# Side-chain substitutions in a minibinder against a Streptomyces MazG protein

A glutamate stands out from one helix of the target, its long acidic side chain flanked by glycines that leave the surface beside it nearly bare. Leucines and further charged residues surround it to form the binding site on this MazG nucleotide pyrophosphohydrolase domain-containing protein from Streptomyces.

Target sequence: MQDEAWNCVERLRTWLDENAVQASDSDVRLLRVLKIGEEFGEVAEALHGVMGANPRKGASHTWDDVNKELCDVIVTGMVALASCTPDARKLLDERLRHLVDRVLPPGDGTGADVV

Starting minibinder, 66 residues: SITLEELIDEIQSKMDETSSKGKKIVLDILKQFAKRAEADGADDETAKRIRNLVKVVLKWPKGDPF

In silico complex, binder last:
Amino acid sequence: MQDEAWNCVERLRTWLDENAVQASDSDVRLLRVLKIGEEFGEVAEALHGVMGANPRKGASHTWDDVNKELCDVIVTGMVALASCTPDARKLLDERLRHLVDRVLPPGDGTGADVV
Amino acid sequence: SITLEELIDEIQSKMDETSSKGKKIVLDILKQFAKRAEADGADDETAKRIRNLVKVVLKWPKGDPF
């Protein structure tokens, strides 16, 4: 399942390379990383909508809207990482294991420690 | 040609004009890049590079990421 997701991300990255290049390769990577910030702005807009920022009209957004924007942040982050390194999958796996090991002390019975 | 001081003001003007929270976030990051470059004594080629990035960000479509 994880390999299929990264295969889809690689296809998206390739499509982006073929369809919109207006800068050097290094600037393209920079822009793809910065795109994460724009997608987080979409999360913020959805959250403001959930809060019911216009009380006379009630909530304009649901938590389903927030979840969709979170998916866009995740996909955009994966595309950005894949644009920066051929080892994106491995690097993400290593970061996840590192964070688990840091926050779940030894002898805590975490799956990472019993494998 | 644009100087880094002129670029910093231009980015702030673009931030004030946009209603997109996401674009404001990215434009603010680019403004900080320009401020750091100015403090480091970077030249007008750096200003032109950052200005081109600003132009791309302003053209990003609203909605879906791609």
């Amino acid at each position: 399942m994880q390999d299929e997701a990264w295969n889809c991300v690689e296809r998206l990255r390739t499509w982006l390379d073929e369809n919109a290049v207006q800068a050097s390769d290094s600037d393209v990577r920079l822009l793809r990383v910065l795109k994460i910030g724009e997608e987080f702005g979409e999360v913020a807009e959805a959250l403001h909508g959930v809060m019911g920022a216009n009380p006379r009209k009630g909530a304009s957004h649901t938590w389903d809207d927030v979840n969709k924007e979170l998916c866009d942040v995740i996909v955009t982050g994966m595309v950005a990482l894949a644009s920066c390194t051929p080892d994106a999958r491995k690097l993400l796996d290593e970061r996840l294991r590192h964070l688990v090991d840091r926050v779940l002390p030894p002898g805590d019975g975490t799956g990472a420690d019993v494998v | 040609s644009i100087t880094l001081e002129e670029l910093i003001d231009e980015i702030q003007s673009k931030m004030d004009e946009t209603s997109s929270k996401g674009k404001k976030i990215v434009l603010d990051i680019l403004k900080q890049f320009a401020k750091r470059a100015e403090a480091d004594g970077a030249d007008d080629e750096t200003a032109k590079r950052i200005r081109n990035l600003v132009k791309v960000v302003l053209k990003w479509p609203k909605g879906d990421p791609f």

All structures and outcomes here are computed rather than measured, with each effect judged by comparing predicted interfaces. Substitutions are always in the binder, and each mutant is built from and compared with the baseline, the best design up to that point.

## Mutant 1

Isoleucine in place of Leu53 is predicted to be harmless but no improvement, so the starting design remains the baseline. In binder helix 3, the leucine rests against target Asp27 and Leu31. Isoleucine keeps both and also reaches target Leu30, suggesting that either branched shape fits.

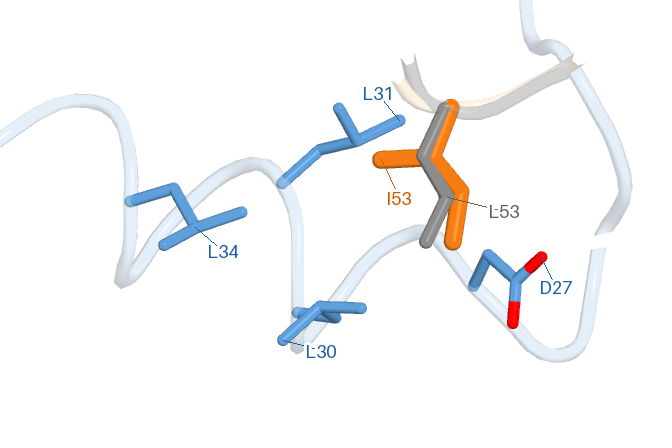
Isoleucine (orange) in place of Leu53 (gray), with target Asp27, Leu30, Leu31 and Leu34 in blue. In every panel, a dashed line is a polar contact in that particular model; the text goes by what most predictions agree on, which may be fewer bonds.

## Mutant 2

Threonine in place of Lys62, with alanine in place of Phe66, is predicted to be harmful. In the binder's C-terminal loop, Lys62 has no stable target partner, whereas Phe66 lies against target Leu16 and Val79. Losing that hydrophobic ring is a plausible cause, but the mutant cannot be placed reliably on the target.

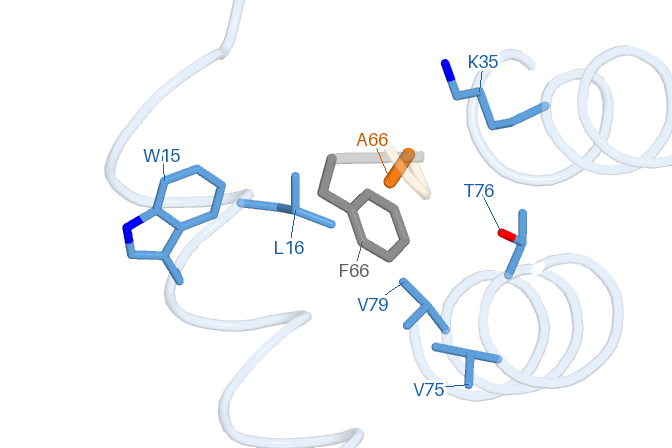
Alanine in place of Phe66, overlaid on the baseline pose near target Trp15, Leu16 and Val79.

## Mutant 3

Tryptophans in place of Leu30 and Phe66 are predicted to be very harmful. Binder Leu30, in helix 2, normally meets target Leu34, while Phe66 meets target Leu16 and Val79. Either spot may be too tight for an indole ring, although the modelled complex is too uncertain to tell.

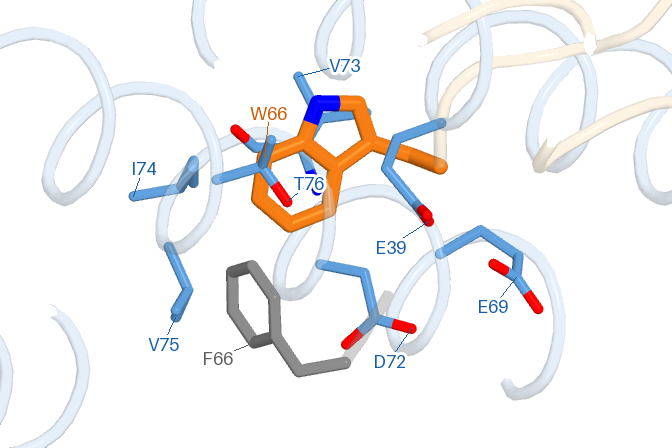
Tryptophan in place of Phe66, overlaid on the baseline pose near target Asp72, Val75 and Thr76.

## Mutant 4

Combining valine in place of Ile25 with leucine in place of Gly63 is predicted to be harmful. Ile25 in helix 2 covers target Gly37, and Gly63 makes no lasting target contact. No dependable arrangement emerges for the mutant, so a shorter reach or a less flexible loop remains only a guess.

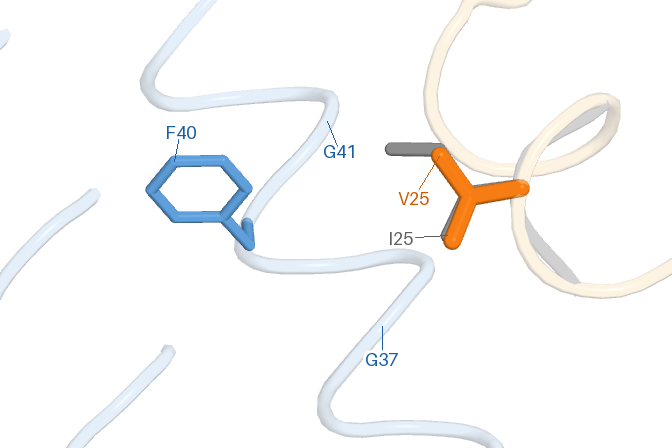
Valine in place of Ile25, beside target Gly37, Phe40 and Gly41.

## Mutant 5

Arginine in place of Lys23, with isoleucine in place of Val56, is predicted to be helpful, and both enter the baseline. Where the helix 2 lysine simply leans on target Glu38, arginine forms a salt bridge and a backbone hydrogen bond. In helix 3, the larger Ile56 retains target Leu31 and extends to Val21. Binder Asn52 also gains a hydrogen bond to the backbone of target Gln22, while Ile25 eases away from target Gly37. Both charge pairing and hydrophobic coverage may contribute.

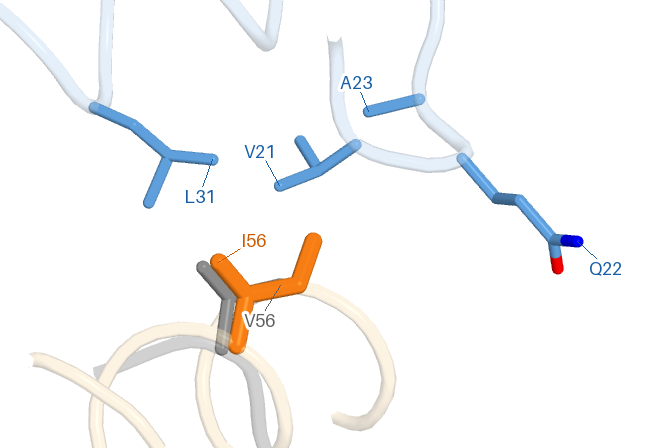
Isoleucine in place of Val56, with target Val21, Gln22, Ala23 and Leu31.

## Mutant 6

Asparagine in place of Arg23 and tryptophan in place of Leu53 are together predicted to be harmful. The short, neutral asparagine only grazes target Glu38, giving up the salt bridge and hydrogen bond. Tryptophan hydrogen-bonds to target Asp27 and covers Leu30 and Leu31, and binder Ile25 returns to target Gly37. These gains apparently fail to make up for the arginine, though the bulky ring could carry its own cost.

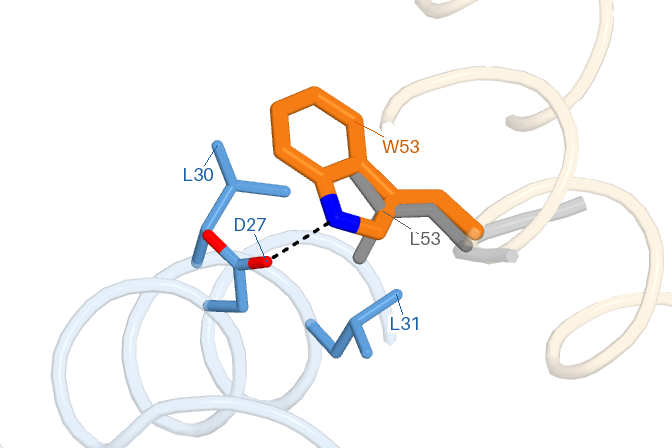
Tryptophan in place of Leu53, facing target Asp27, Leu30 and Leu31.

## Mutant 7

Leucine in place of Arg49, with phenylalanine in place of Leu53, is predicted to be severely harmful. Arg49 in helix 3 forms a salt bridge with target Asp27, which leucine scarcely reaches. Phenylalanine adds contact with target Leu30, but binder Asn52 loses its hydrogen bond to target Gln22. Depriving the aspartate of its positive partner is a likely contributor.

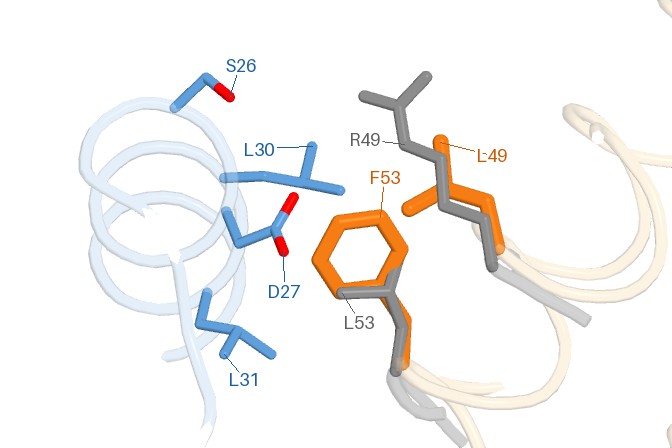
Leucine in place of Arg49 and phenylalanine in place of Leu53, near target Ser26, Asp27, Leu30 and Leu31.

## Mutant 8

Isoleucine in place of Lys21 is predicted to be helpful and is carried forward. This helix 2 position keeps its packing and backbone hydrogen bond with target Glu45, and now also covers target Gly41 and Ala44. These small residues leave a shallow nonpolar surface that seems to suit a compact hydrophobic side chain better than a flexible, charged one.

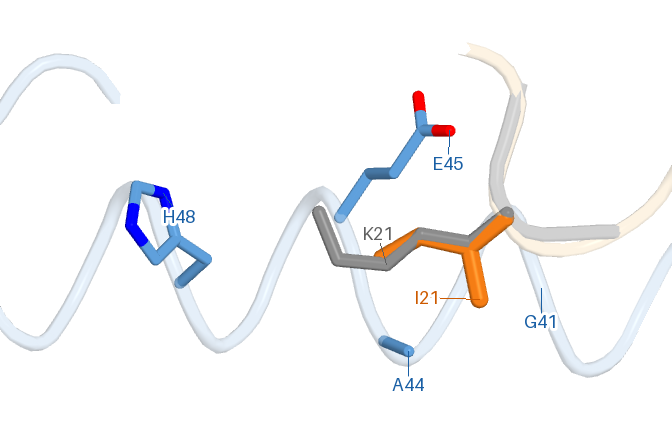
Isoleucine in place of Lys21, alongside target Gly41, Ala44, Glu45 and His48.

## Mutant 9

Asparagine in place of Asp44, with alanine in place of binder Glu45, is predicted to be neutral, leaving the baseline unchanged. Neither helix 3 position engages the target consistently, before or after, which may explain why their charges matter little. Binder Arg49 loses packing against target Asp27 but retains the salt bridge.

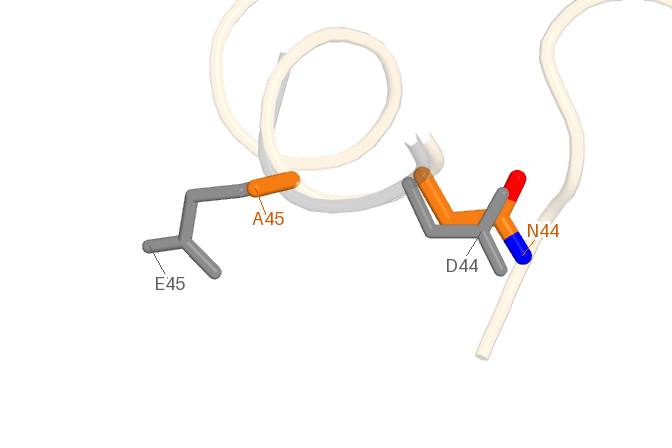
Asparagine in place of Asp44 and alanine in place of binder Glu45, with no target residue near enough to show.

## Mutant 10

Lysine in place of Arg23 is predicted to be harmful. Although still positive, the residue loses both the salt bridge and the backbone hydrogen bond to target Glu38, and hardly meets it at all. This reversal isolates a benefit of the arginine from mutant 5, probably its longer reach and broad guanidinium group.

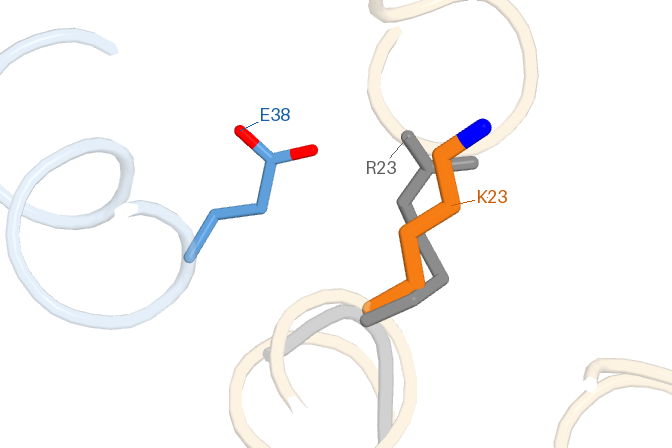
Lysine in place of Arg23, opposite target Glu38.

## Mutant 11

Pairing aspartate in place of Leu53 with isoleucine in place of Phe66 is predicted to be harmful. Asp53 hydrogen-bonds to target Ser26 and still meets Leu31, but binder Arg49 loses its salt bridge and packing with target Asp27, and Ile56 leaves target Val21. A new negative charge may disturb the nearby ion pair. Meanwhile, Ile66 keeps target Leu16 and trades Val79 for Leu12 and Trp15, so either substitution could be responsible.

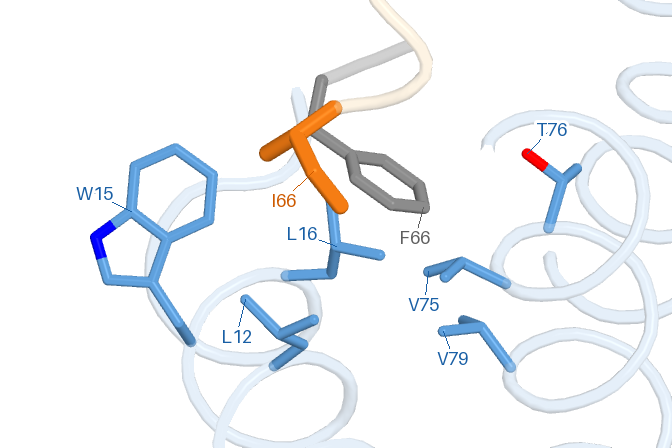
Isoleucine in place of Phe66, among target Leu12, Trp15, Leu16 and Val79.

## Mutant 12

Leucine in place of Ile21, with isoleucine in place of Phe66, is predicted to be harmful. Leucine still touches target Glu45 but gives up the hydrogen bond and the Gly41 and Ala44 surface, suggesting that branching matters here. Ile66 meets target Trp15 and Leu16 but misses Val79. The loop's contacts also shift: binder Pro65 moves its backbone hydrogen bond from target Lys35 to Thr76, and binder Asp64 loses both a salt bridge to target Lys68 and its proximity to Asp72.

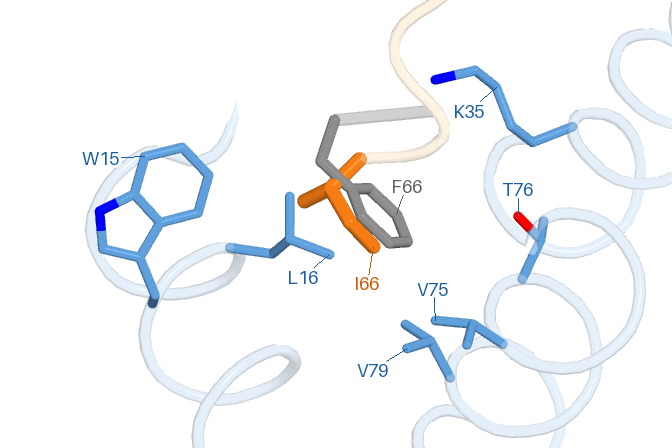
Isoleucine in place of Phe66, near target Trp15, Leu16, Thr76 and Val79.

## Mutant 13

Together, lysine in place of Arg23 and isoleucine in place of Pro65 are predicted to be harmful. Lysine again makes only glancing contact with target Glu38. Ile65 keeps target Glu39 and Asp72 and adds Val75, but lacks proline's backbone hydrogen bond to target Lys35. Binder Asp64 also parts from target Lys68 and Asp72. Because the lysine is unfavorable alone, the effect of replacing proline is unresolved.

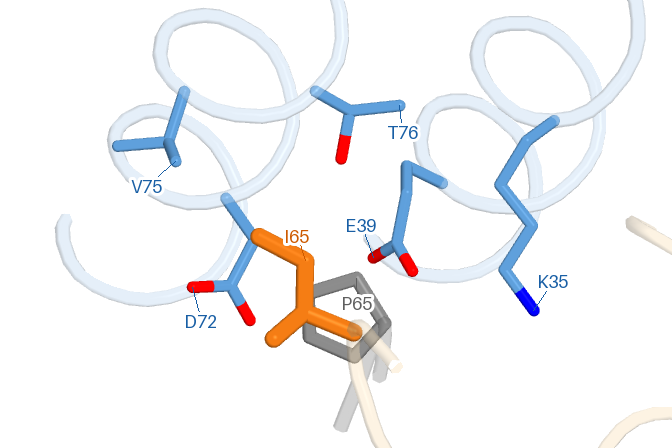
Isoleucine in place of Pro65, with target Lys35, Glu39, Asp72 and Val75.

## Mutant 14

Tyrosine in place of Arg49 is predicted to be very harmful. It rests against target Asp27 and hydrogen-bonds to it, but a neutral hydroxyl appears to be a poor replacement for the salt bridge. Neighboring contacts suffer too, as binder Phe33 loses target Leu30 and binder Ile56 loses target Val21.

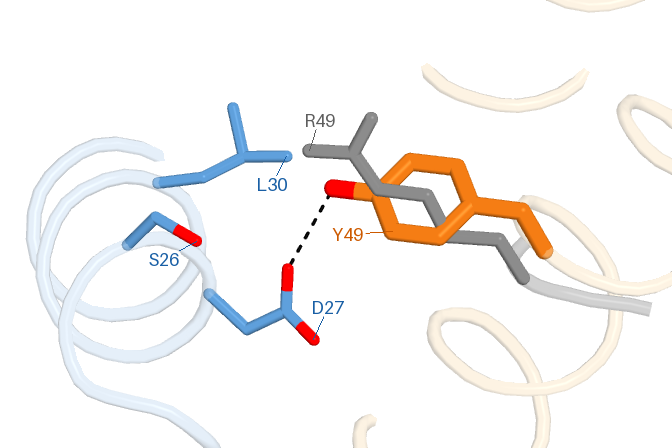
Tyrosine in place of Arg49, beside target Ser26, Asp27 and Leu30.

## Mutant 15

Isoleucine in place of Leu53, with threonine in place of Asp64, is predicted to be helpful, and both join the baseline. Ile53 adds target Leu30 to its contacts as binder Phe33 releases it. In the loop, Asp64 pairs with target Lys68 but lies close to the negative Asp72, whereas threonine merely brushes target Glu39. Relief of that repulsion may outweigh the lost salt bridge. The neutral result for Ile53 alone supports this reading, although it comes from an earlier baseline.

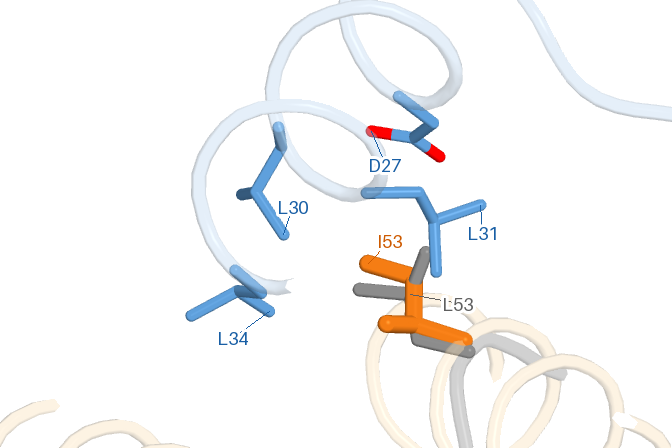
Isoleucine in place of Leu53, near target Asp27, Leu30, Leu31 and Leu34.

## Mutant 16

Introducing lysine in place of Gly22 and tyrosine in place of Val26 is predicted to be severely harmful. In helix 2, Gly22 skims target Gly37, Glu38, Gly41 and Glu45, while Val26 nestles against target Leu34, Gly37 and Glu38. Large side chains probably wedge the helices apart, but the mutant has no trustworthy placement from which to confirm this.

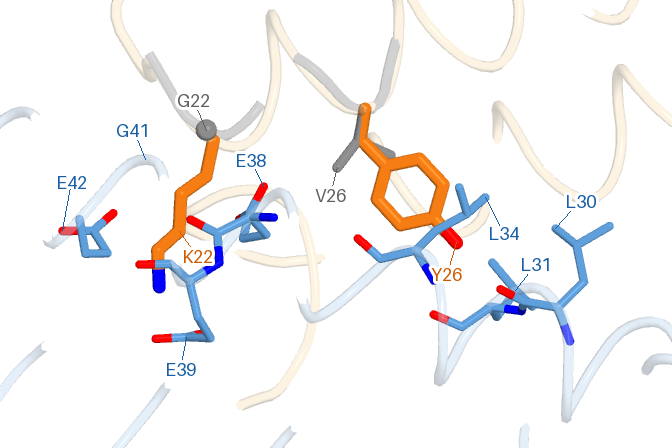
Lysine in place of Gly22 and tyrosine in place of Val26, overlaid on the baseline pose near target Leu34, Glu38 and Gly41.

## Mutant 17

Serine in place of Gly22, with histidine in place of Pro65, is predicted to be very harmful. Serine meets target Glu38 and Gly41 and hydrogen-bonds to Glu42 and to the backbone of both glutamates. Binder Ile25, Phe33 and Phe66 gain packing as well. However, binder Ile21 loses target Gly41, and His65, lying against target Lys68 and Asp72, gives up Glu39 and the Lys35 hydrogen bond. The contacts alone do not explain so large a penalty; altered helix spacing or a looser loop might.

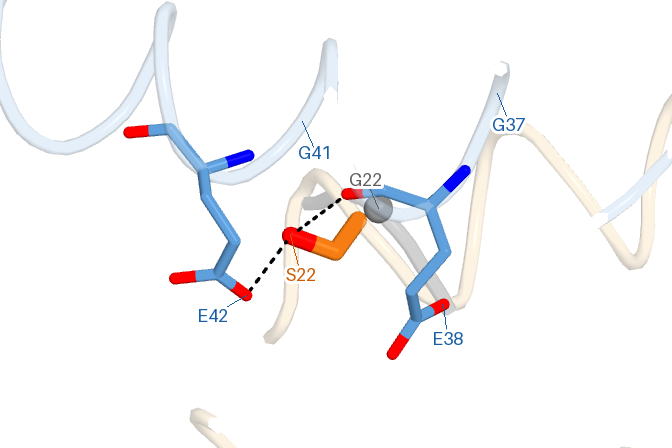
Serine in place of Gly22, facing target Gly37, Glu38, Gly41 and Glu42.

## Mutant 18

On the current baseline, tyrosine in place of Arg49 is predicted to be harmful. Only a hydrogen bond to target Asp27 replaces the salt bridge and packing, while binder Ile53 loses target Leu31 and Ile56 loses target Val21. As in mutant 14, the ion pair seems to help seat the rest of helix 3.

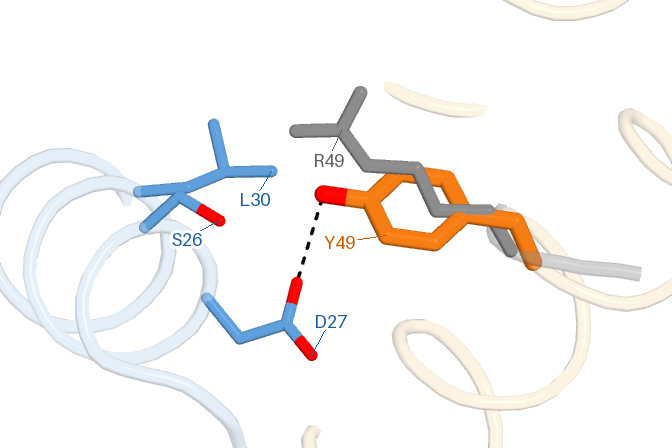
Tyrosine in place of Arg49, with target Ser26, Asp27 and Leu30.

## Mutant 19

Tyrosine in place of Ile25 and leucine in place of Arg49 are jointly predicted to be highly harmful. Tyrosine settles on target Gly37, which the isoleucine only grazes, but Leu49 makes no sustained target contact. The missing salt bridge to target Asp27 is the likelier cause, given the other replacements of Arg49, though the tyrosine is not tested alone.

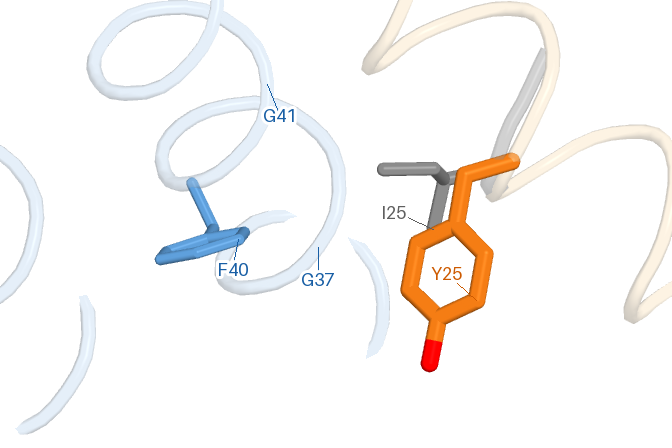
Tyrosine in place of Ile25, beside target Gly37, Phe40 and Gly41.

## What the target wants from a binder

The best design is mutant 15, whose interface is confidently modelled and predicted to be far better than the starting one. It carries isoleucine in place of Lys21, Leu53 and Val56, arginine in place of Lys23, and threonine in place of Asp64.

Final sequence: SITLEELIDEIQSKMDETSSIGRKIVLDILKQFAKRAEADGADDETAKRIRNIVKIVLKWPKGTPF

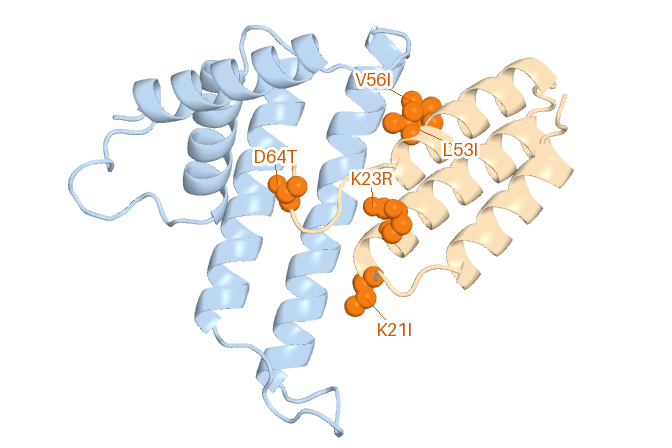
The final complex, with the target in pale blue, the binder in pale orange and side chains that differ from the start as orange spheres.

The predictions favor arginines at binder positions 23 and 49, paired with target Glu38 and Asp27, respectively. Single substitutions support both: neither the charge of lysine at 23 nor the hydrogen bond of tyrosine at 49 is enough.

Around these ion pairs, they favor compact hydrophobic side chains. Binder Ile21 covers target Gly41 and Ala44; binder Val26, Ile29 and Leu30 gather around target Leu34; and binder Ile53 and Ile56 share target Leu31, with leucine doing about as well at 53 in the starting design. In the loop, the best design retains Trp60 against target Leu31, Leu34, Lys35 and Glu38, Pro65 bonded to target Lys35, and Phe66 against target Leu16, Val75 and Val79. Trp60 is never varied, and the other two change only alongside other substitutions. A neutral residue at position 64 appears preferable near target Asp72.

The predictions disfavor replacing either arginine and, on the less direct evidence of paired substitutions, enlarging binder Gly22 or Val26, placing an acid at position 53, or exchanging Pro65 or Phe66. Added contacts do not by themselves improve the predicted interface, particularly when they cost an arginine salt bridge or the close fit between the helices.